Designing a minibinder against the AP complex sigma subunit

A phenylalanine at the end of a helix was the landmark of this site on the sigma subunit of the eukaryotic AP complex. Around it lay a helical surface mixing hydrophobic and acidic side chains, next to an open strand edge. All structures and outcomes here were predicted by computer, and none was tested experimentally.

Target sequence: MGIRFVLLVNKQGQTRLAQYYEHLSLDERRALEGEIVRKCLARTDQQCSFVEHRNYKVVYRRYASLFFLVGVDNDENELAILEFIHLLVETMDRHFGNVCELDIMFHLEKVHFMLEEMVMNGCIVETSKQNILAPIQLMEKTS

Starting binder, 70 residues: RVREFFIEAMAAYRALIAEGVPVDVRLEASLDERGRPRPPVILSAEGSDDPDAKRRVAELERELNRRFNQ

Computed backbone of the complex, before any changes:
């Protein structure tokens, strides 16, 4: 099941958050990022929301000035991954209030923690915004 | 272990930004060949020509990676 990596990329093509669920060497990760970021950022909103790359698919969505790129196994349902991206954005929006790129950049660790609650070993395991945010809100109270 | 490292790295990043240091951050959580976490943060002063900023960022990245490997 399903997710191989999640990338969060700005419109200049700079990856700001990367989570890999399988081993890839540094050279492999940099080559993969260069190729899929270039392909996804060159596309318009009117084009298909995924691209095939090597032996997997990359499902992507632009939200404001940020691109969410999710690499998945070829048999994964693209619509489910688009819903996952939407959930992540809504969760960030709930936490930050009208989320923007600066909120995300200044608090990247919070976004990583949201991903950790949502995805385990490449499998989506939590879909409740409240449950995703509860551990994060607890950390903020005890800090 | 990775969570605490990310928290410390981002706190340090935010402190440098508050001082006016032009620093970029990237968090990367990856796995080695055995499936164990690799060092997860990259800090860069590539947007700065200031040698002191570059040195401070490099020292910070080195210190964070040292603590992660303990």
């Amino acid at each position: 099941m399903g997710i191989r990596f999640v990338l969060l990329v700005n419109k200049q093509g700079q990856t700001r958050l990367a989570q890999y669920y399988e081993h890839l060497s540094l050279d492999e990760r940099r080559a993969l990022e260069g190729e899929i970021v270039r392909k996804c950022l060159a596309r318009t909103d009117q084009q298909c929301s995924f691209v095939e790359h090597r032996n997997y698919k990359v499902v992507y969505r632009r939200y404001a000035s940020l691109f969410f790129l999710v690499g998945v196994d070829n048999d994964e349902n693209e619509l489910a991954i688009l819903e996952f991206i939407h959930l992540l954005v809504e969760t960030m929006d709930r936490h930050f209030g009208n989320v923007c790129e600066l909120d995300i950049m200044f608090h990247l660790e919070k976004v990583h923690f949201m991903l950790e609650e949502m995805v385990m070993n490449g499998c989506i395991v939590e879909t409740s915004k409240q449950n995703i945010l509860a551990p994060i809100q607890l950390m903020e109270k005890t800090s | 272990r990775v969570r605490e490292f990310f928290i410390e790295a981002m706190a340090a990043y935010r402190a440098l930004i508050a001082e006016g240091v032009p620093v970029d951050v990237r968090l990367e959580a990856s796995l080695d060949e055995r499936g164990r976490p690799r060092p997860p943060v990259i800090l860069s002063a590539e947007g700065s020509d200031d040698p002191d900023a570059k040195r401070r960022v490099a020292e910070l990245e080195r210190e964070l990676n040292r603590r992660f490997n303990q």

The binder's first helix lay across the target from that phenylalanine, Phe106, to Glu117, while its first strand paired with the backbone of target Arg16, Ala18 and Tyr20. Each trial edited the best binder so far, called the parent sequence, and was compared with it.

Trial 1 was Arg3Trp/Met10Asn/Ser30Gln. Binder Arg3 had rested on target Phe113 and formed salt bridges with Glu116 and Glu117, Met10 had covered target Leu108 and Glu109, and Ser30 had touched target Tyr20 and Arg29. Predicted binding was greatly reduced. The binder could no longer be placed reliably, so there were no new contacts to interpret. Losing charge pairing and hydrophobic cover together may have unseated the helix.

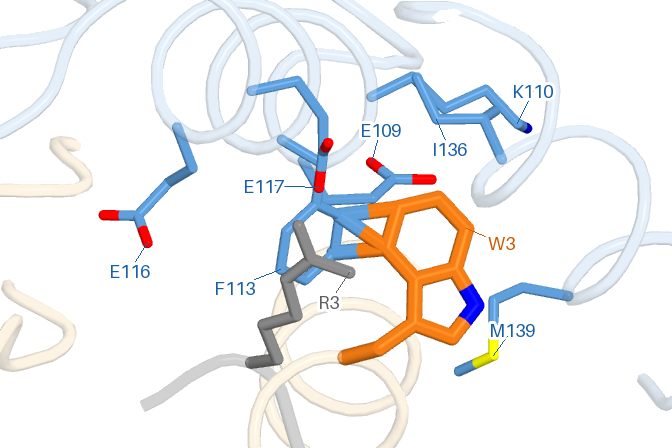
Arg3Trp, with the old side chain in gray, the new one in orange and target residues, including Phe113, Glu116 and Glu117, in blue. Throughout, dashed lines are the polar contacts of just the one model drawn; the text counts only contacts that most of the models share.

Trial 2 made two loop edits, Pro22Glu/Glu33Pro. Binder Pro22 had no lasting contact, and binder Glu33 had leaned on target His23. Predicted binding was essentially unchanged, and the parent sequence stayed. Proline met His23 too, suggesting that this contact did not need an acid.

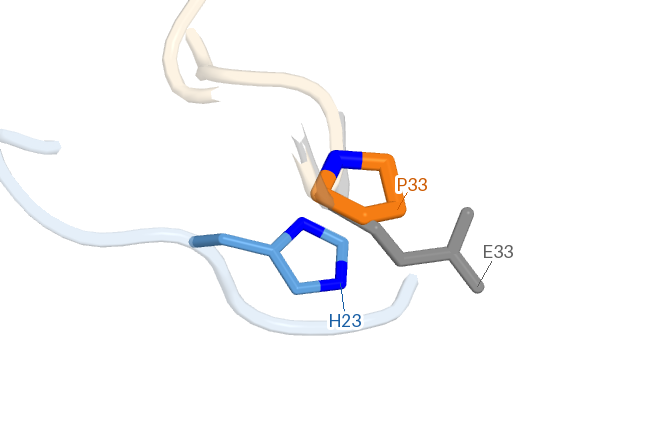
Glu33Pro beside target His23.

In trial 3, Glu28Leu/Leu31Met altered the first strand. Binder Glu28 had lain against target Ala18 and Tyr20 and paired with Arg29 and Arg30, while Leu31 had contacted target Tyr21 through His23. The variant was predicted to bind worse. Met31 kept the old contacts, but Leu28 only grazed target Ala18 and Arg29, making the lost salt bridges the likelier cause.

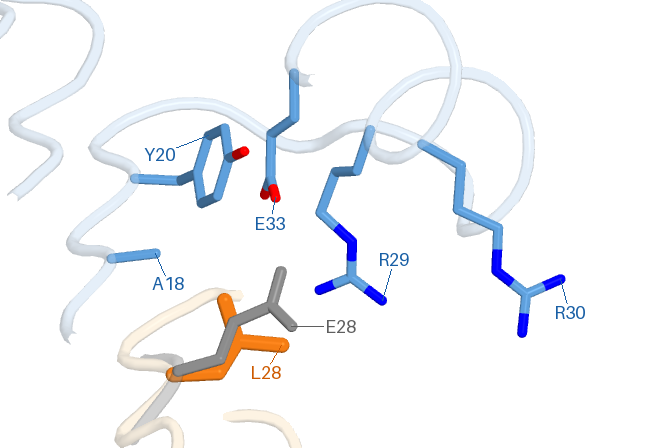
Glu28Leu among target Ala18, Tyr20, Arg29, Arg30 and Glu33.

Trial 4 combined Arg14Asn/Ser30Glu. Binder Arg14 had lain on target Phe106, hydrogen-bonded to its backbone and paired with Glu109; Ser30 had sat against target Tyr20 and Arg29. The pair was computed to be unfavorable. Asn14 kept both Phe106 interactions but lost the salt bridge. Glu30 gained bonds to target His23 and Arg29, while binder Leu31 lost its backbone hydrogen bond to His23. The gains apparently did not cover the losses.

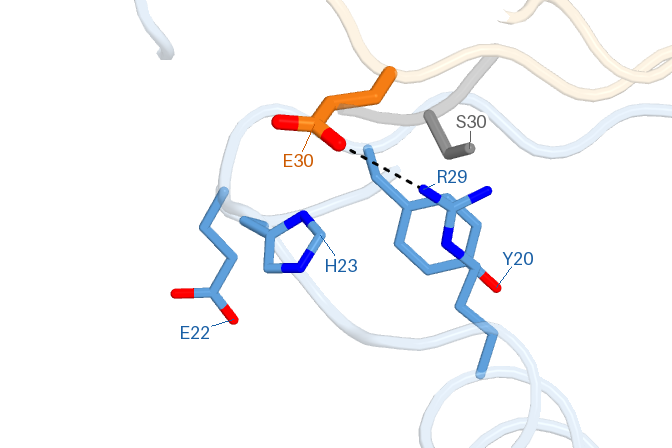
Ser30Glu with target Tyr20, Glu22, His23 and Arg29.

Trial 5 tested Ile7Leu/Ala29Val/Pro37Arg. Binder Ile7 had touched target Phe113, Ala29 had made backbone hydrogen bonds with target Ala18 and Tyr20, and Pro37, in the second strand, had no regular partner. Predicted binding was improved, and this became the parent sequence. Leu7 additionally reached target Met139, Val29 kept the strand pairing while packing against target Gln19, and Arg37 formed a salt bridge with target Glu116. Any of these could have helped.

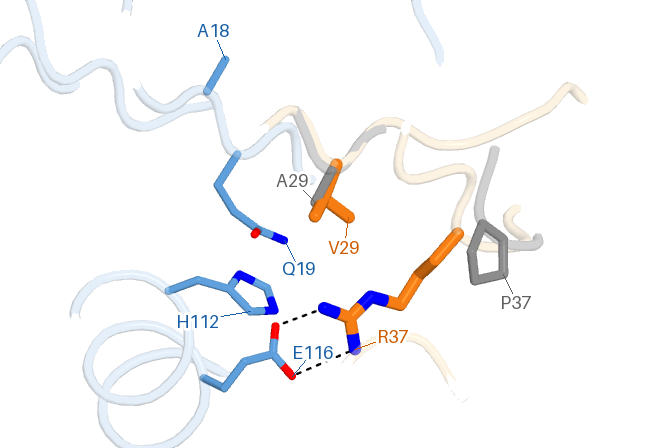
Ala29Val and Pro37Arg with target Ala18, Gln19, His112 and Glu116.

Trial 6 was Val21Leu/Pro40Leu, at binder positions in a loop and the second strand that had made no persistent target contact. These edits were predicted to boost binding greatly, and both joined the parent sequence. Leu21 still had no partner and Leu40 only brushed target Arg30, although binder Leu27 regained a contact with target Glu109. The contacts did not explain so large a gain; an effect on the binder's own fold was one possibility.

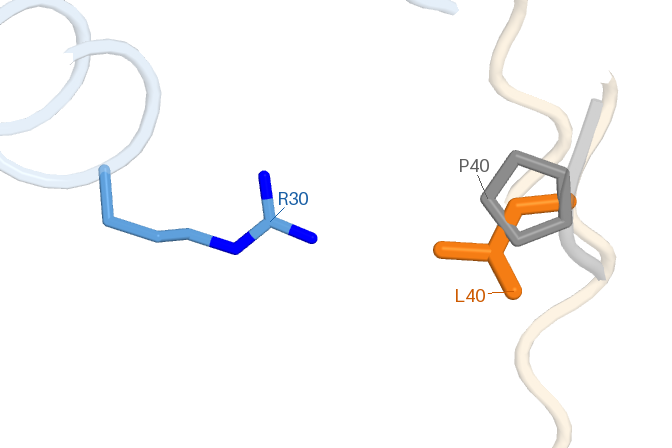
Pro40Leu near target Arg30.

Trial 7 put two aromatics on the helix, Arg3Phe/Met10Tyr. Binder Arg3 had touched target Phe113 and Met139 and paired with Glu116 and Glu117, while Met10 had covered target Leu108 and Glu109. Predicted binding was reduced. Tyr10 spread over target Met105 through Glu109 and hydrogen-bonded to the Met105 backbone. Phe3 kept the packing without the salt bridges, and binder Leu7 left target Phe113. Extra surface contact seemed a poor substitute for charge pairing.

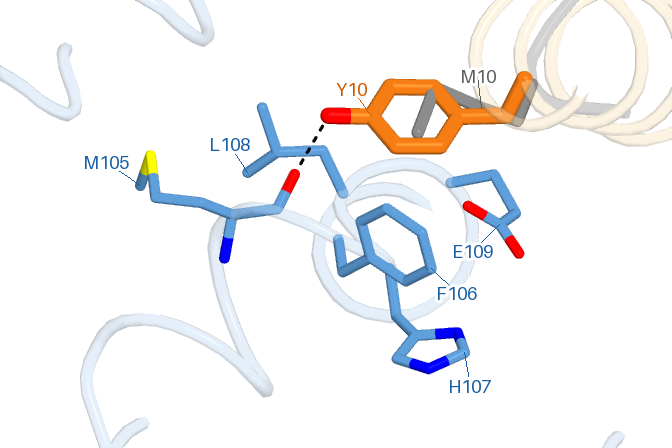
Met10Tyr against target Met105 through Glu109.

Trial 8, Leu40Met/Ile42Val, changed two second-strand residues that had each skimmed target Arg30. There was no appreciable change in predicted binding, and neither edit was kept. Met40 made the same faint contact and Val42 made none consistently, as might be expected of tolerant positions at the rim.

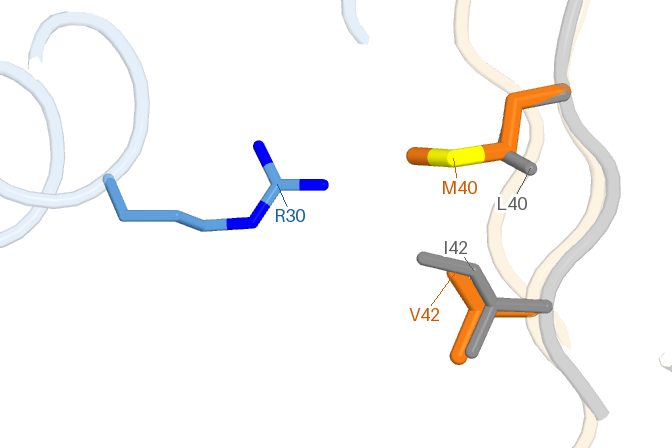
Leu40Met and Ile42Val near target Arg30.

For trial 9 the edits were Tyr13Asp/Ser30Ile. Binder Tyr13 had lightly touched target Met105 and Phe106, and Ser30 had met target Arg29. This design was predicted to bind worse. Ile30 still met Arg29, but Asp13 had no stable contact, and binder Arg3 lost its salt bridge to target Glu116. A short acid probably suited the hydrophobic patch poorly, though Ile30 could have contributed.

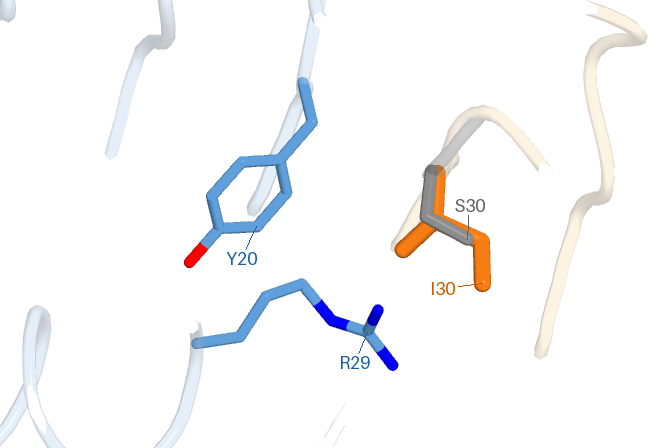
Ser30Ile with target Tyr20 and Arg29.

Trial 10 introduced two acids, Arg14Glu/Leu40Glu. Binder Arg14 had held target Phe106 and Glu109, while Leu40 had just reached target Arg30. The edits were predicted to diminish binding. Glu14 lost the hydrogen bond and salt bridge and scarcely met Phe106, and Glu40 formed no pair with Arg30. Reversing the charge near target Glu109 was the most plausible cost.

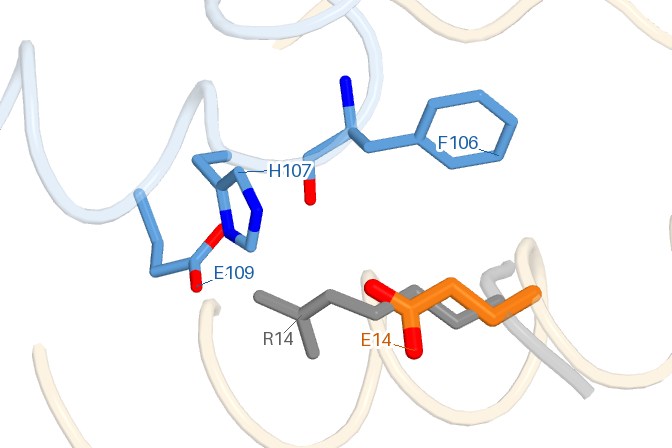
Arg14Glu with target Phe106, His107 and Glu109.

Trial 11, Leu7Ile/Val25Pro/Arg37Pro, included two returns to the starting sequence. Binder Leu7 had touched target Phe113, Val25 had grazed target Arg16, Met105 and Leu108, and Arg37 had paired with target Glu116. Predicted binding stayed about level, so the parent sequence remained. Ile7 kept Phe113, Pro25 sat more fully on Met105 and Leu108, and the salt bridge from position 37 vanished. Either Leu7 and Arg37 mattered little, or Pro25 made up for them.

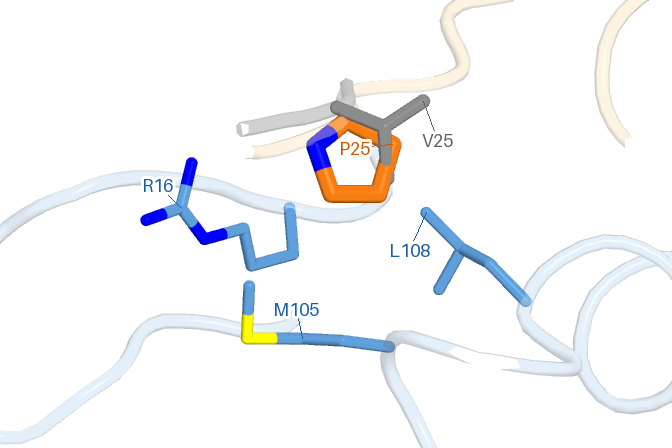
Val25Pro with target Arg16, Met105 and Leu108.

In trial 12 the edits were Leu27Arg/Leu31Val/Arg37His. Binder Leu27 had paired with the target strand and nestled against target Leu17, Leu108 and Glu109. Leu31 had lain along target Tyr21 through His23, and Arg37 had bridged to target Glu116. The result was computed to be strongly unfavorable. Arg27 kept the backbone bonds and Leu108 but traded Leu17 and Glu109 for target His112. Val31 preserved the loop contacts, and His37 only brushed target Gln19. Since losing Arg37 had been tolerated in trial 11, a charge among the target's leucines was the leading suspect.

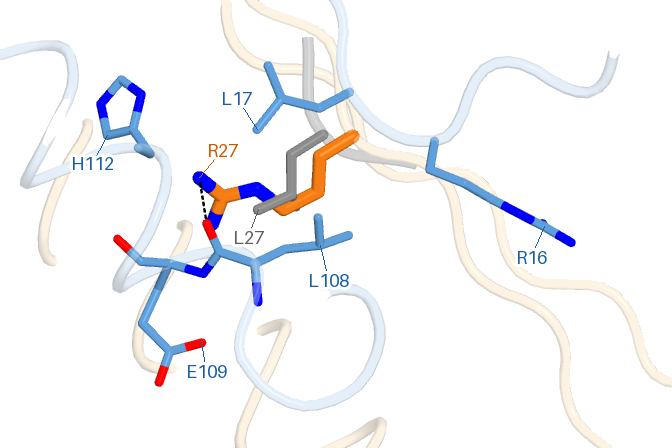
Leu27Arg among target Arg16, Leu17, Leu108, Glu109 and His112.

Trial 13 was Arg3His/Met10Tyr, replacing the binder arginine that had paired with target Glu116 and Glu117 and the methionine over target Leu108 and Glu109. Predicted binding was reduced. His3 retained only target Phe113, while Tyr10 again bonded to the backbone of target Met105. Lost salt bridges were a likely cause, as in trial 7, but Tyr10 was never tested alone, and both times binder Leu27 lost contact with target Glu109.

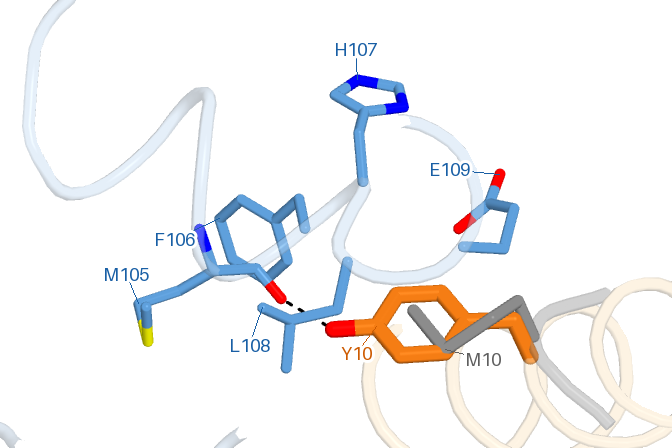
Met10Tyr with target Met105, Phe106, Leu108 and Glu109.

Trial 14 made the helix edits Phe6Gly/Arg14Pro. Binder Phe6 had rested on target His112, and Arg14 had engaged target Phe106 and Glu109. The variant was predicted to bind far worse. Gly6 made no lasting contact, and Pro14 touched Phe106 without the hydrogen bond or salt bridge. Glycine and proline both tend to destabilize helices, which probably compounded these losses.

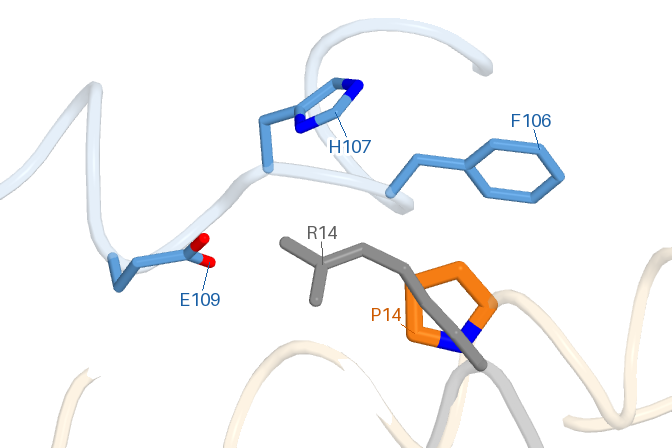
Arg14Pro beside target Phe106, His107 and Glu109.

Trial 15 tested Asp24Glu/Glu28Arg on the first strand. Binder Asp24 had formed a salt bridge with target Arg16, as Glu28 had with target Arg29 and Arg30. The combination was computed to be unfavorable. Glu24 exchanged its salt bridge for a hydrogen bond to target Gln14. Arg28 paired with target Glu33, but binder Arg26 lost that same partner, and the new positive charge sat close to target Arg29. Together with trial 3, this suggested a preference for an acid at position 28.

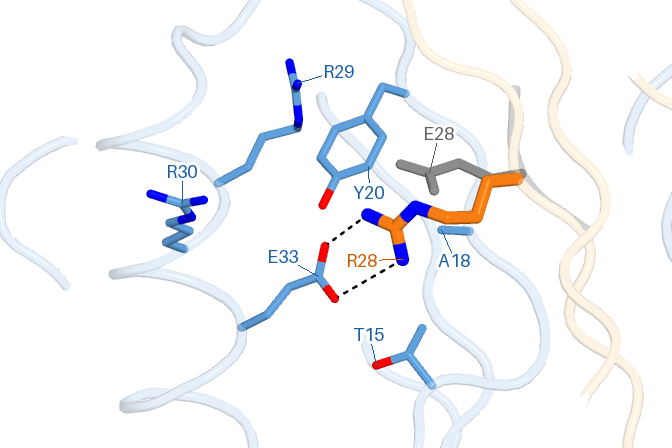
Glu28Arg with target Ala18, Arg29, Arg30 and Glu33.

Trial 16 was Val2Leu/Val29Thr. Binder Val2 had faintly contacted target His112, and Val29 had paired with the target strand while touching Gln19. Predicted binding was about the same, and the edits were set aside. Leu2 had no regular partner, whereas Thr29 reproduced valine's contacts, probably because the two share a branched shape.

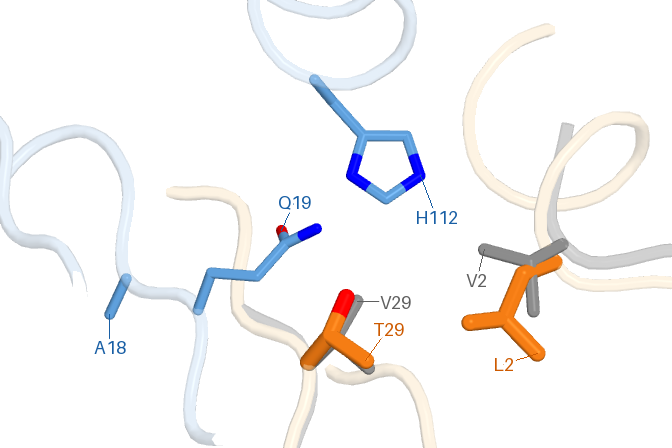
Val29Thr and Val2Leu with target Ala18, Gln19 and His112.

Trial 17 combined Tyr13Phe/Ile17Arg/Asp24Ser. Binder Tyr13 had skimmed target Met105 and Phe106, Ile17 had lain on Phe106, and Asp24 had paired with target Arg16. Predicted binding hardly moved, and the parent sequence stood. Phe13 packed more fully against Met105 and Phe106, Arg17 kept the Phe106 contact, and Ser24 gave up the salt bridge. That bridge was perhaps dispensable, or offset by the added packing.

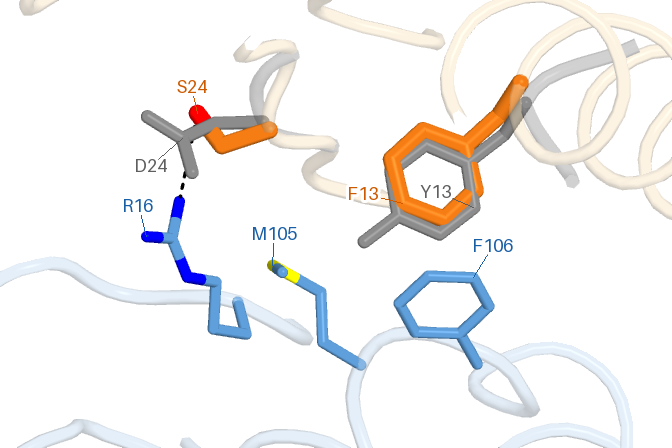
Tyr13Phe and Asp24Ser with target Arg16, Met105 and Phe106.

The best design overall came from trial 6 and carried Ile7Leu/Val21Leu/Ala29Val/Pro37Arg/Pro40Leu. It was predicted to bind far better than the start, with a confidently modelled interface.

Final binder: RVREFFLEAMAAYRALIAEGLPVDVRLEVSLDERGRRRPLVILSAEGSDDPDAKRRVAELERELNRRFNQ

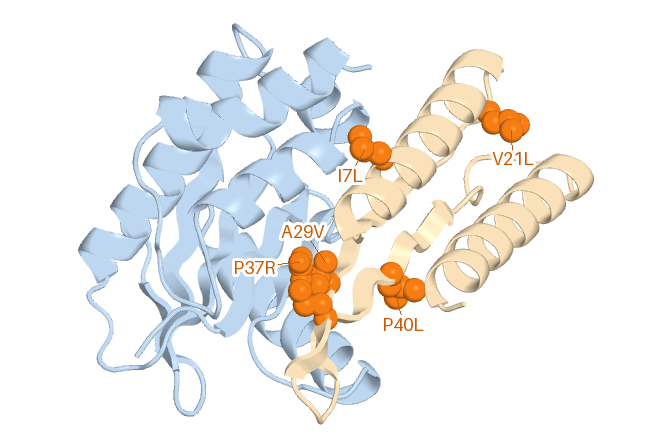
The final complex, with the target in pale blue, the binder in pale orange and side chains that differ from the start as orange spheres.

Taken together, the predictions favored a binder strand paired with target Arg16, Ala18 and Tyr20, carrying leucine at position 27 against target Leu17 and Leu108, an acid at 28 facing target Arg29 and Arg30, and a small branched residue at 29. On the binder helix they favored arginine at 3 for target Glu116 and Glu117, arginine at 14 for target Phe106 and Glu109, and hydrophobic or aromatic side chains at 6, 7, 10 and 13. Leucines at binder positions 21 and 40 were favored as a pair despite little direct contact, while positions 17, 24, 33 and 37 appeared more flexible. Because edits always came in groups, these individual preferences remained inferences. The predictions argued against removing either helix arginine or the acid at 28, and most strongly against combinations that put a charge at 27, placed glycine and proline in the helix, or stripped the charge from 3 along with the hydrophobic side chain from 10.